# Fitting an antibody to a charged glutaredoxin surface

A surface rich in lysines and carboxylates is comfortable in water, and a binder has to repay every polar group it buries. This site on an archaeal glutaredoxin domain-containing protein posed that problem, with a few hydrophobic side chains set among the charges.

Target sequence: MIEIYGKSNCGYCDKSVNLAKKYKLKYEYKDATDLDTYSELLEKIGTVPTVPQIFWNGNHIGGYESFVTEIENTREYGQDGF

Starting antibody Fv: VH: QVQLQESGPGLVKPSQTLSLTCSFSGFSLSESGMGVGWIRQPSGKGLEWLAHIWSDDDKFYNPSLKSRLTISKDTSKNQVSLKITSVTAADTAVYFCARVHSTDPYIADWGQGTLVTVSS VL: DIQMTQSTSSLSASVGDRVTITCRASQDTYLPVSWYQQKPGKAVKLLIYYDDDLASGVPSRFSGSGSGTDYTLTISSLQQEDFATYFCLQFDYDSWTFGQGTKLEIK

Co-folded model of the target and the binder:
Amino acid sequence: MIEIYGKSNCGYCDKSVNLAKKYKLKYEYKDATDLDTYSELLEKIGTVPTVPQIFWNGNHIGGYESFVTEIENTREYGQDGF
Amino acid sequence: QVQLQESGPGLVKPSQTLSLTCSFSGFSLSESGMGVGWIRQPSGKGLEWLAHIWSDDDKFYNPSLKSRLTISKDTSKNQVSLKITSVTAADTAVYFCARVHSTDPYIADWGQGTLVTVSS
Amino acid sequence: DIQMTQSTSSLSASVGDRVTITCRASQDTYLPVSWYQQKPGKAVKLLIYYDDDLASGVPSRFSGSGSGTDYTLTISSLQQEDFATYFCLQFDYDSWTFGQGTKLEIK
């Protein structure tokens, strides 16, 4: 389960959604401009310096580049479908 | 119901500015994530991306042509315009506009194309 | 810069043949690949998106596959109407990269 905290008009947020779609990963997009959603994210990571912020199975992995790295690591170990 | 139609001058003299307009219906550039882009195809050659513009006015240009290109939108008129300065015979091509969406990374809707010839 | 290479510019085939068209990215960008069909006098038509998803209204004889740097479009049994030029595209928020195209001709 991938959770993507992002906003509209954010290129890396859209790239993160497209990465999940390409690899057919189950994901949920959360709008960090919504005050309740922003407060949820702030409680989880303490500060929100940028979007996107991405969680994989509840674990905070970072932004888009970290998402790419995590996908690489998963495929390197030969896991099917993730 | 998505339709895009290119309009342009047909014939342009070298060194002049080529102006193209994409008029569209079935969507709006007021919708988040929506975009319109321009592609050209010289006779017998492949497709070349020129530029695209997003609903938030974010703009991207083919680096090899960037100094000659200007893209703009008029959201209320459902139009996107492209200008190409200092044209040469190498700019002779069919010009297409296309609708894109930032989380649908493919081009589902293309215009029919308009031929522009650069000739003395 | 990322390049998409279709090494075969022209391919001759007969009706009923299985045809495979390839597209190679200069590096793995983790971006999805889409495939298009172009015929003279007709609008460009989307065939495949997200590497292997079939677009609405496209016959099931078309399929896509690939990952990393190597992508293919396959036509399992070529029909008369399939003689056209085929392009791959790697789409990104800030740039679009087309392959050079592969023209499929009657043998």
């Amino acid at each position: 389960m991938i959770e993507i905290y992002g906003k509209s008009n954010c290129g890396y947020c859209d790239k993160s959604v497209n990465l999940a779609k390409k690899y057919k990963l189950k994901y949920e997009y959360k709008d960090a401009t919504d005050l309740d959603t922003y407060s949820e994210l702030l409680e989880k990571i303490g500060t929100v310096p940028t979007v996107p912020q991405i969680f994989w199975n509840g674990n905070h992995i970072g932004g888009y580049e970290s998402f790419v790295t995590e996908i690489e690591n998963t495929r390197e170990y030969g896991q099917d479908g993730f | 119901q998505v339709q895009l139609q290119e309009s342009g001058p047909g014939l342009v003299k070298p060194s002049q500015t080529l102006s193209l307009t994409c008029s569209f219906s079935g969507f709006s550039l007021s919708e988040s994530g929506m975009g319109v882009g321009w592609i050209r195809q010289p006779s017998g050659k492949g497709l070349e991306w020129l530029a695209h513009i997003w609903s938030d006015d974010d703009k991207f240009y083919n680096p090899s042509l960037k100094s000659r290109l200007t893209i703009s939108k008029d959201t209320s008129k459902n139009q996107v315009s492209l200008k190409i300065t200092s044209v040469t015979a190498a700019d002779t091509a069919v010009y297409f506009c296309a609708r894109v969406h930032s989380t649908d990374p493919y081009i589902a809707d293309w215009g029919q194309g308009t031929l522009v010839t650069v000739s003395s | 810069d990322i390049q998409m290479t279709q090494s075969t510019s022209s391919l001759s085939a007969s009706v009923g043949d299985r045809v495979t068209i390839t597209c190679r990215a200069s590096q793995d960008t983790y971006l999805p690949v889409s495939w298009y069909q172009q015929k003279p006098g007709k609008a460009v038509k989307l065939l495949i998106y997200y590497d292997d998803d079939l677009a609405s209204g496209v016959p099931s004889r078309f399929s896509g596959s690939g990952s990393g740097t190597d992508y293919t479009l396959t036509i399992s049994s070529l029909q008369q109407e399939d003689f056209a030029t085929y392009f791959c595209l790697q789409f990104d928020y800030d740039s679009w990269t087309f392959g050079q195209g592969t023209k499929l001709e009657i043998k």

All structures and binding effects described here were computed, and none was measured. Numbering runs sequentially along each chain. Binder residues are marked HC (heavy chain) or LC (light chain), and unmarked residues belong to the target.

At the start, the third heavy-chain loop lay along D14, V17, N18 and K21. Light-chain aspartates paired with K15, K22 and K24, while LC Y30 rested against V68 and E72.

1. With LC D51S, predicted binding went down sharply. LC D51 had formed a salt bridge with K22, which the serine only grazed, and LC Y50 also lost its hydrogen bond to N18. A short, neutral hydroxyl was apparently a poor substitute for a carboxylate beside this lysine.

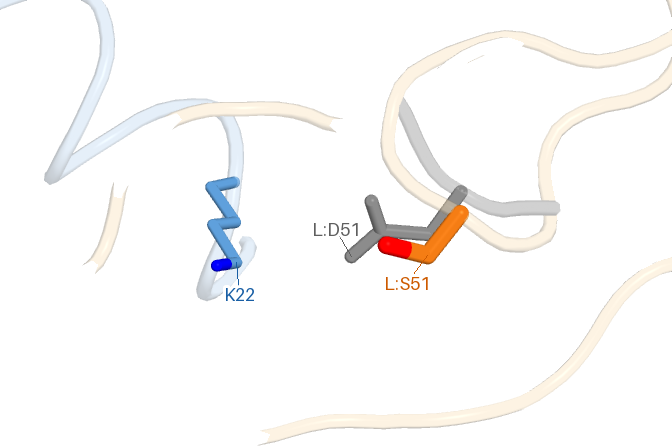
LC D51S beside K22, with the old side chain in gray, the new one in orange and the target in blue. Dashes in these pictures mark polar contacts in a single prediction; a bond that most other predictions lack is treated as absent in the text.

2. Following LC P32Y/D92Q, modelled binding was greatly reduced. LC P32 had brushed K22 and LC D92 had paired with K15, but the variant could not be placed reliably. Added bulk or lost charge may have been responsible. The starting antibody remained the working design.

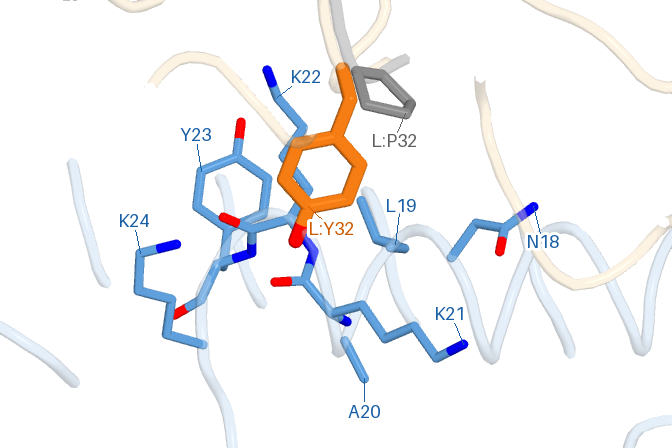
LC P32Y laid onto the earlier design's pose, beside target residues N18 through K24.

3. The predicted interaction between the target and the HC G33N/LC Y50D variant benefited. Where glycine had made no lasting contact, HC N33 hydrogen-bonded to D14 and, through its backbone, to N9. LC D50 only skimmed K21 and K24, giving up the tyrosine's bond to N18 and its packing against K21 and K22. The heavy-chain gain plausibly outweighed that loss, though neither mutation was tested alone. Both entered the working design.

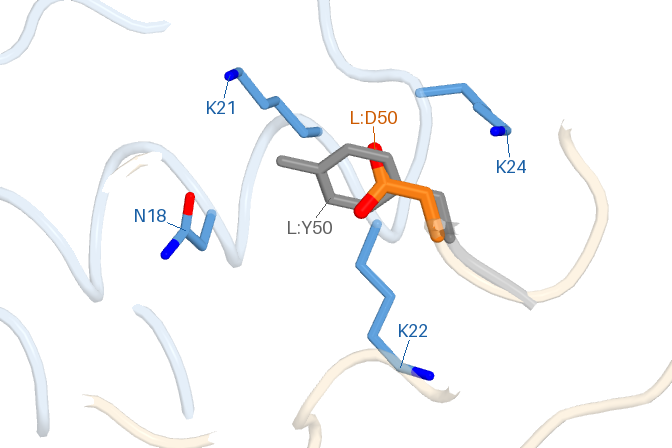
LC Y50D with target residues N18, K21, K22 and K24.

4. Under HC D56Q/LC L31Y/P32E/Y93M, the computed interaction was disfavored. HC Q56 stayed against N9, LC Y31 bonded to K15, LC E32 bonded to the K22 backbone, and LC M93 added packing against D14. However, HC N33 lost its backbone bond to N9, and K15 swapped its salt bridge from LC D92 to LC D94. These mixed changes left the cause unclear.

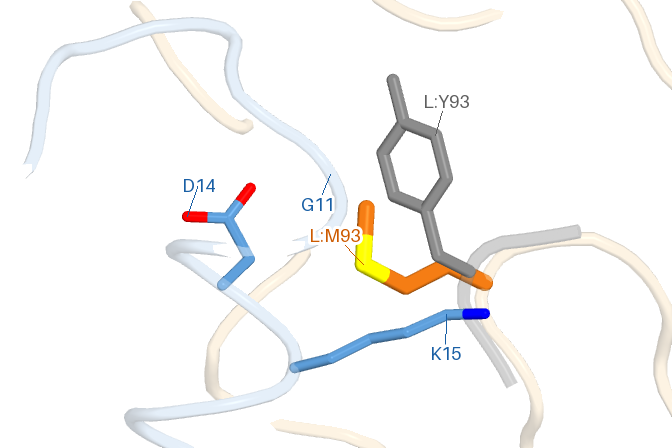
LC Y93M with target residues G11, D14 and K15.

5. LC Y30H, in the first light-chain loop, favored binding in the model. The tyrosine had leaned on Y23, V68 and E72, whereas histidine both packed against and hydrogen-bonded to Y23 and E72. Its compact ring can donate and accept hydrogen bonds, which probably suited this pairing of phenol and carboxylate. The mutation was kept.

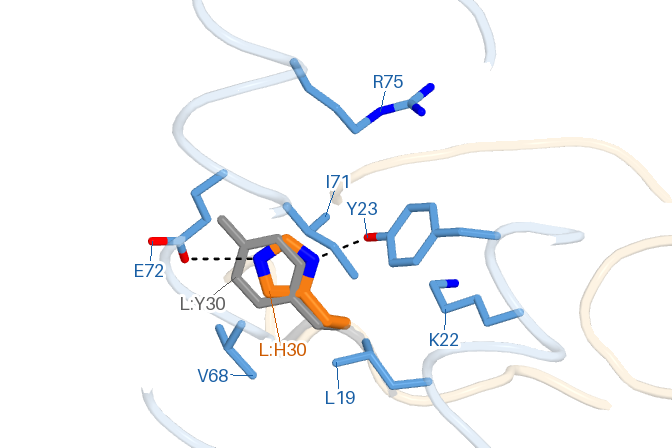
LC Y30H among target residues L19, Y23, V68 and E72.

6. With LC L31Y, predicted binding stayed about level. The bond to K22 came from the binder's backbone and survived the swap. Elsewhere, HC N33 picked up a bond to D14 and LC D94 a salt bridge with K15, without evident benefit. The working design kept its leucine.

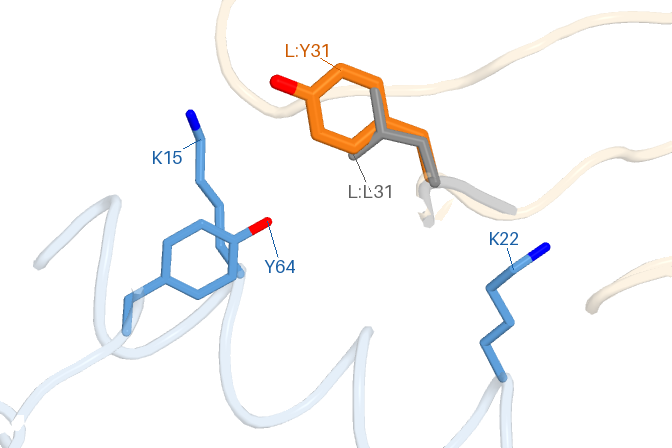
LC L31Y with target residues K15, K22 and Y64.

7. Following HC N33G/LC H30Y/D50Y/W96L, expected binding was reduced. This undid the accepted mutations and changed LC W96, which had no stable target contact as either residue. LC Y50 recovered its bond to N18, but HC positions 33 and 55 lost theirs to N9, as did LC position 30 to Y23 and E72. Those losses likely dominated.

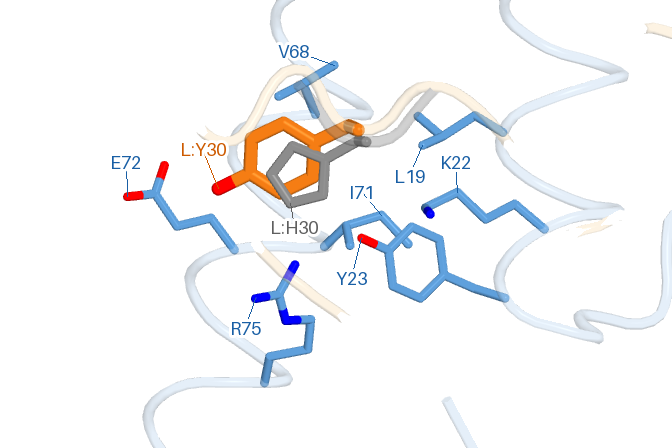
LC H30Y near target residues Y23, V68 and E72.

8. The modelled interaction with the HC S55G/LC D51Y/D52Y/Y93F variant suffered badly, and no dependable binding geometry emerged. The mutations removed the HC S55 hydroxyl that bonded to N9, altered the ring against G11, and took away the carboxylates facing K22 and K24. Lost charge pairing was a reasonable suspect, given the result for LC D51S.

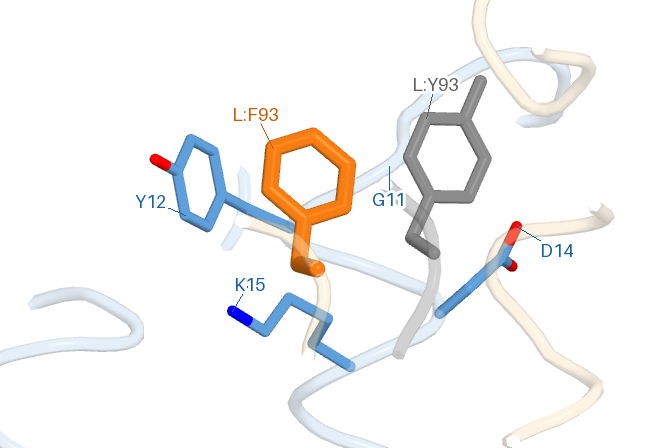
LC Y93F with target residues G11, Y12, D14 and K15.

9. Under HC D56N/T103L/LC L31H/Y93K, the predicted interaction was strongly disfavored. The first three mutations preserved their local contacts, but LC K93 hardly engaged G11, where tyrosine had packed. The antibody shifted, losing bonds from HC N33 and HC S55 to N9 and from the HC S102 backbone to N18. A new positive charge near K15 may have contributed.

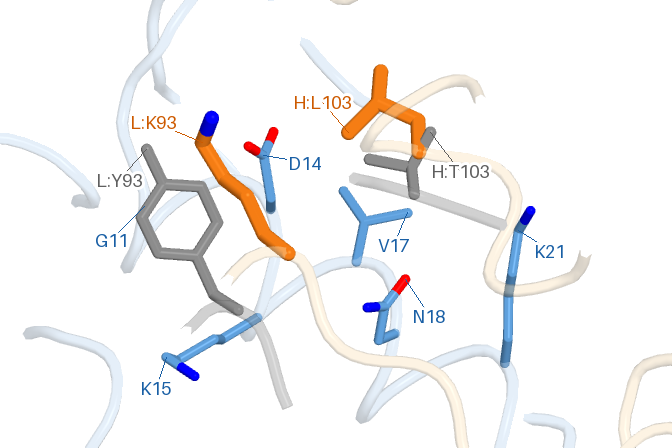
HC T103L/LC Y93K with target residues G11, D14, K15, V17 and K21.

10. HC D56F had a roughly neutral influence on computed binding. The ring extended packing from N9 to S8, and LC D94 gained a salt bridge with K15, but HC N33 and HC S55 lost their bonds to N9. The gains and losses seemed to cancel, and the aspartate stayed.

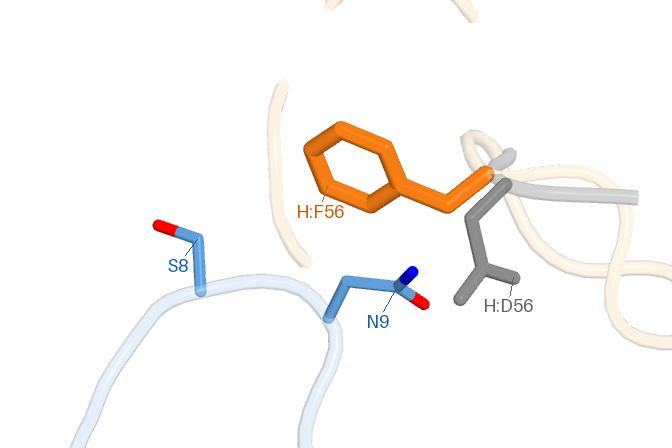
HC D56F beside target residues S8 and N9.

11. With HC D56L/T103Q/LC H30Y/D53W, predicted binding went down. HC Q103 added a bond to D14, and HC L56 still touched N9, although neighboring hydrogen bonds to N9 disappeared. LC Y30 bonded to E72 but not Y23, and LC W53 forfeited a salt bridge with K24. Larger side chains apparently did not repay the polar losses.

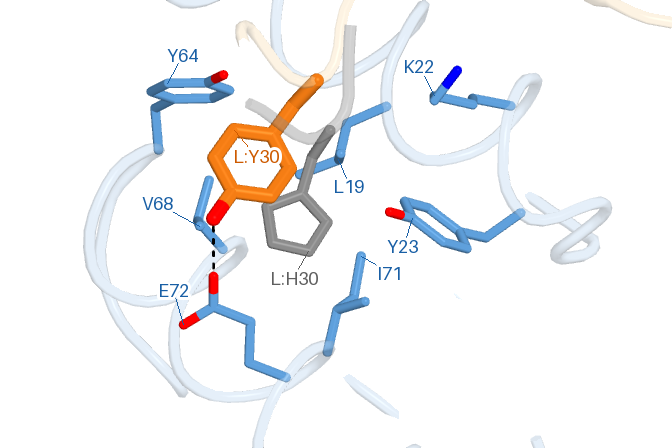
LC H30Y with target residues L19, Y23, V68 and E72.

12. Following LC H30F/L31D, modelled binding was reduced. LC D31 gained a salt bridge with K15, and LC F30 packed broadly across L19, Y23, V68 and E72. Phenylalanine could not reproduce histidine's hydrogen bonds, however, which offered a likely explanation without ruling out a cost from the aspartate.

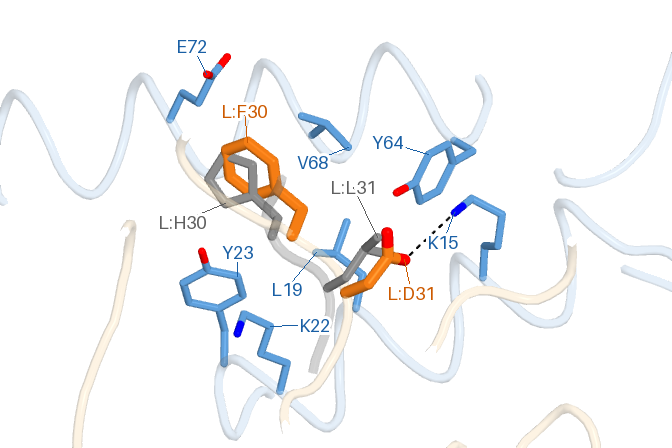
LC H30F/L31D with target residues K15, K22, Y23 and E72.

13. The computed interaction with the HC S32Y/S102E/D104F/LC Y93D variant suffered heavily, leaving no trustworthy pose. Previously, HC S32 had grazed S8 and N9, HC S102 had bonded to D14, HC D104 had paired with K21, and LC Y93 had covered G11. Placing acids near D14 while removing the partner of K21 may have spoiled the charge match.

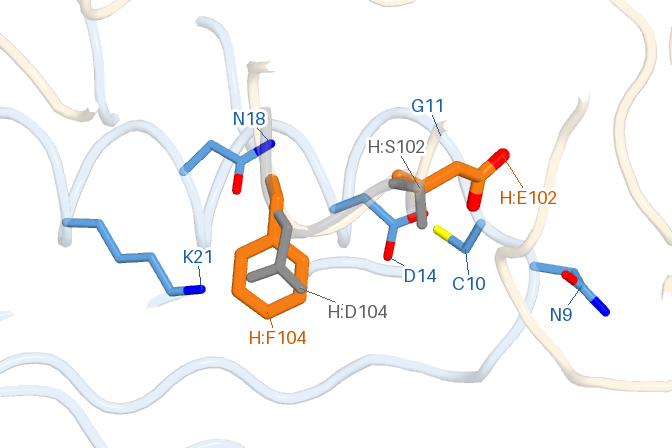
HC S102E/D104F laid onto the earlier design's pose, near D14, N18 and K21.

14. Under HC T103I/P105S/LC T29D/H30Y, the expected interaction was strongly disfavored. HC I103 kept the threonine's contacts, and LC D29 found no steady partner. HC S105 surrendered most of the proline's packing against N18, while LC Y30 lacked the bond to Y23. Losing proline may also have loosened the loop, since the contacts alone hardly explained so large a drop.

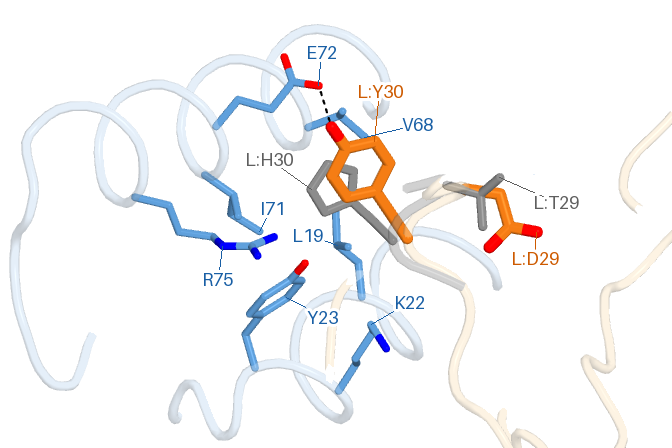
LC T29D/H30Y with target residues Y23, V68, E72 and R75.

15. HC S55Y/S102T/LC L31Y/D50Y favored predicted binding. HC Y55 kept a hydrogen bond to N9, adding packing and a bond to that residue's backbone, while HC T102 preserved the serine's contacts. LC Y31 packed against and bonded to K15, and LC Y50 again engaged N18, K21 and K22. LC D94 took over the K15 salt bridge from LC D92, which now bonded to N18, and HC N33 lost its bonds to N9. Tyrosine's mix of ring and hydroxyl plausibly helped, but no single mutation could be credited, and LC L31Y alone had been neutral. All four joined the working design.

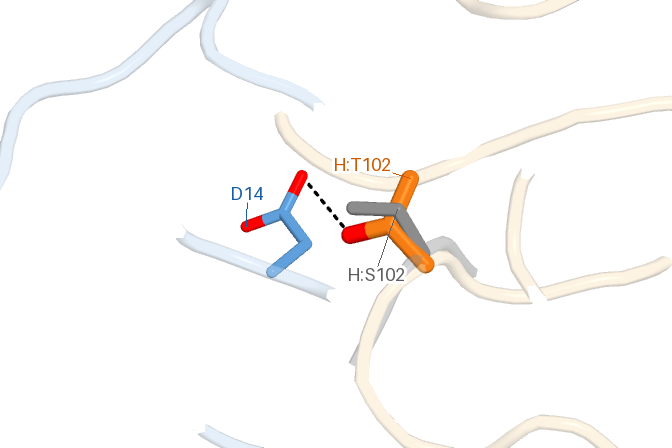
HC S102T beside target residue D14.

16. With HC T103V/I107L/LC H30Y/P32V, modelled binding went down. HC V103 retained the existing contacts, HC L107 made no steady ones, and LC V32 settled against K22. LC Y30 kept the histidine's packing but lost its bond to Y23. HC T102 also lost its bond to D14, and LC Y50 its packing against N18. Together these losses probably outweighed the gain.

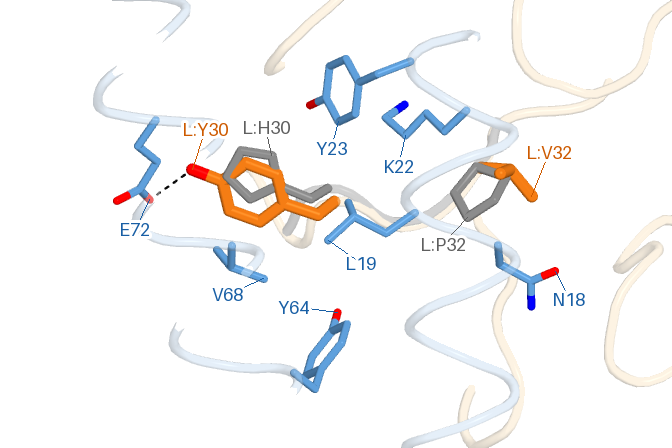
LC H30Y/P32V with target residues N18, K22, Y23 and E72.

The best design overall was variant 15, predicted to bind far better than the starting antibody. It carried HC G33N/S55Y/S102T/LC Y30H/L31Y, with LC Y50 restored.

Final sequence: VH: QVQLQESGPGLVKPSQTLSLTCSFSGFSLSESNMGVGWIRQPSGKGLEWLAHIWYDDDKFYNPSLKSRLTISKDTSKNQVSLKITSVTAADTAVYFCARVHTTDPYIADWGQGTLVTVSS VL: DIQMTQSTSSLSASVGDRVTITCRASQDTHYPVSWYQQKPGKAVKLLIYYDDDLASGVPSRFSGSGSGTDYTLTISSLQQEDFATYFCLQFDYDSWTFGQGTKLEIK

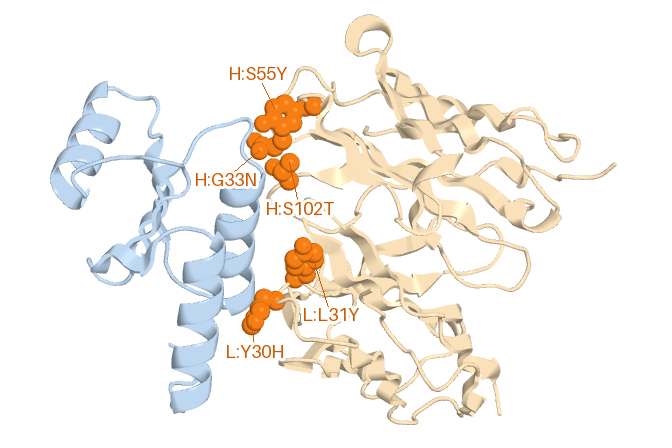
The whole final complex, with the target in pale blue, the binder in pale orange and side chains that differ from the start as orange spheres.

The predictions favored a binder that met this target's positive charges with carboxylates: LC D51 for K22, LC D52 and LC D53 for K24, HC D104 for K21, LC D94 for K15, and LC D28 for R75. Of these, only LC D51 was tested alone. They also favored histidine at LC position 30, where tyrosine sometimes bonded to E72 but never to Y23.

Around those anchors, the preferred combination placed tyrosines at HC position 55 against N9, LC position 31 against K15, and LC position 50 against N18. It kept a small hydroxyl side chain at HC position 102 for D14, HC T103 against V17, HC P105 against N18, and LC Y93 over G11. The models argued against stripping the lysines of their acidic partners and, less directly, against putting like charges together or trading hydrogen bonds for hydrophobic bulk.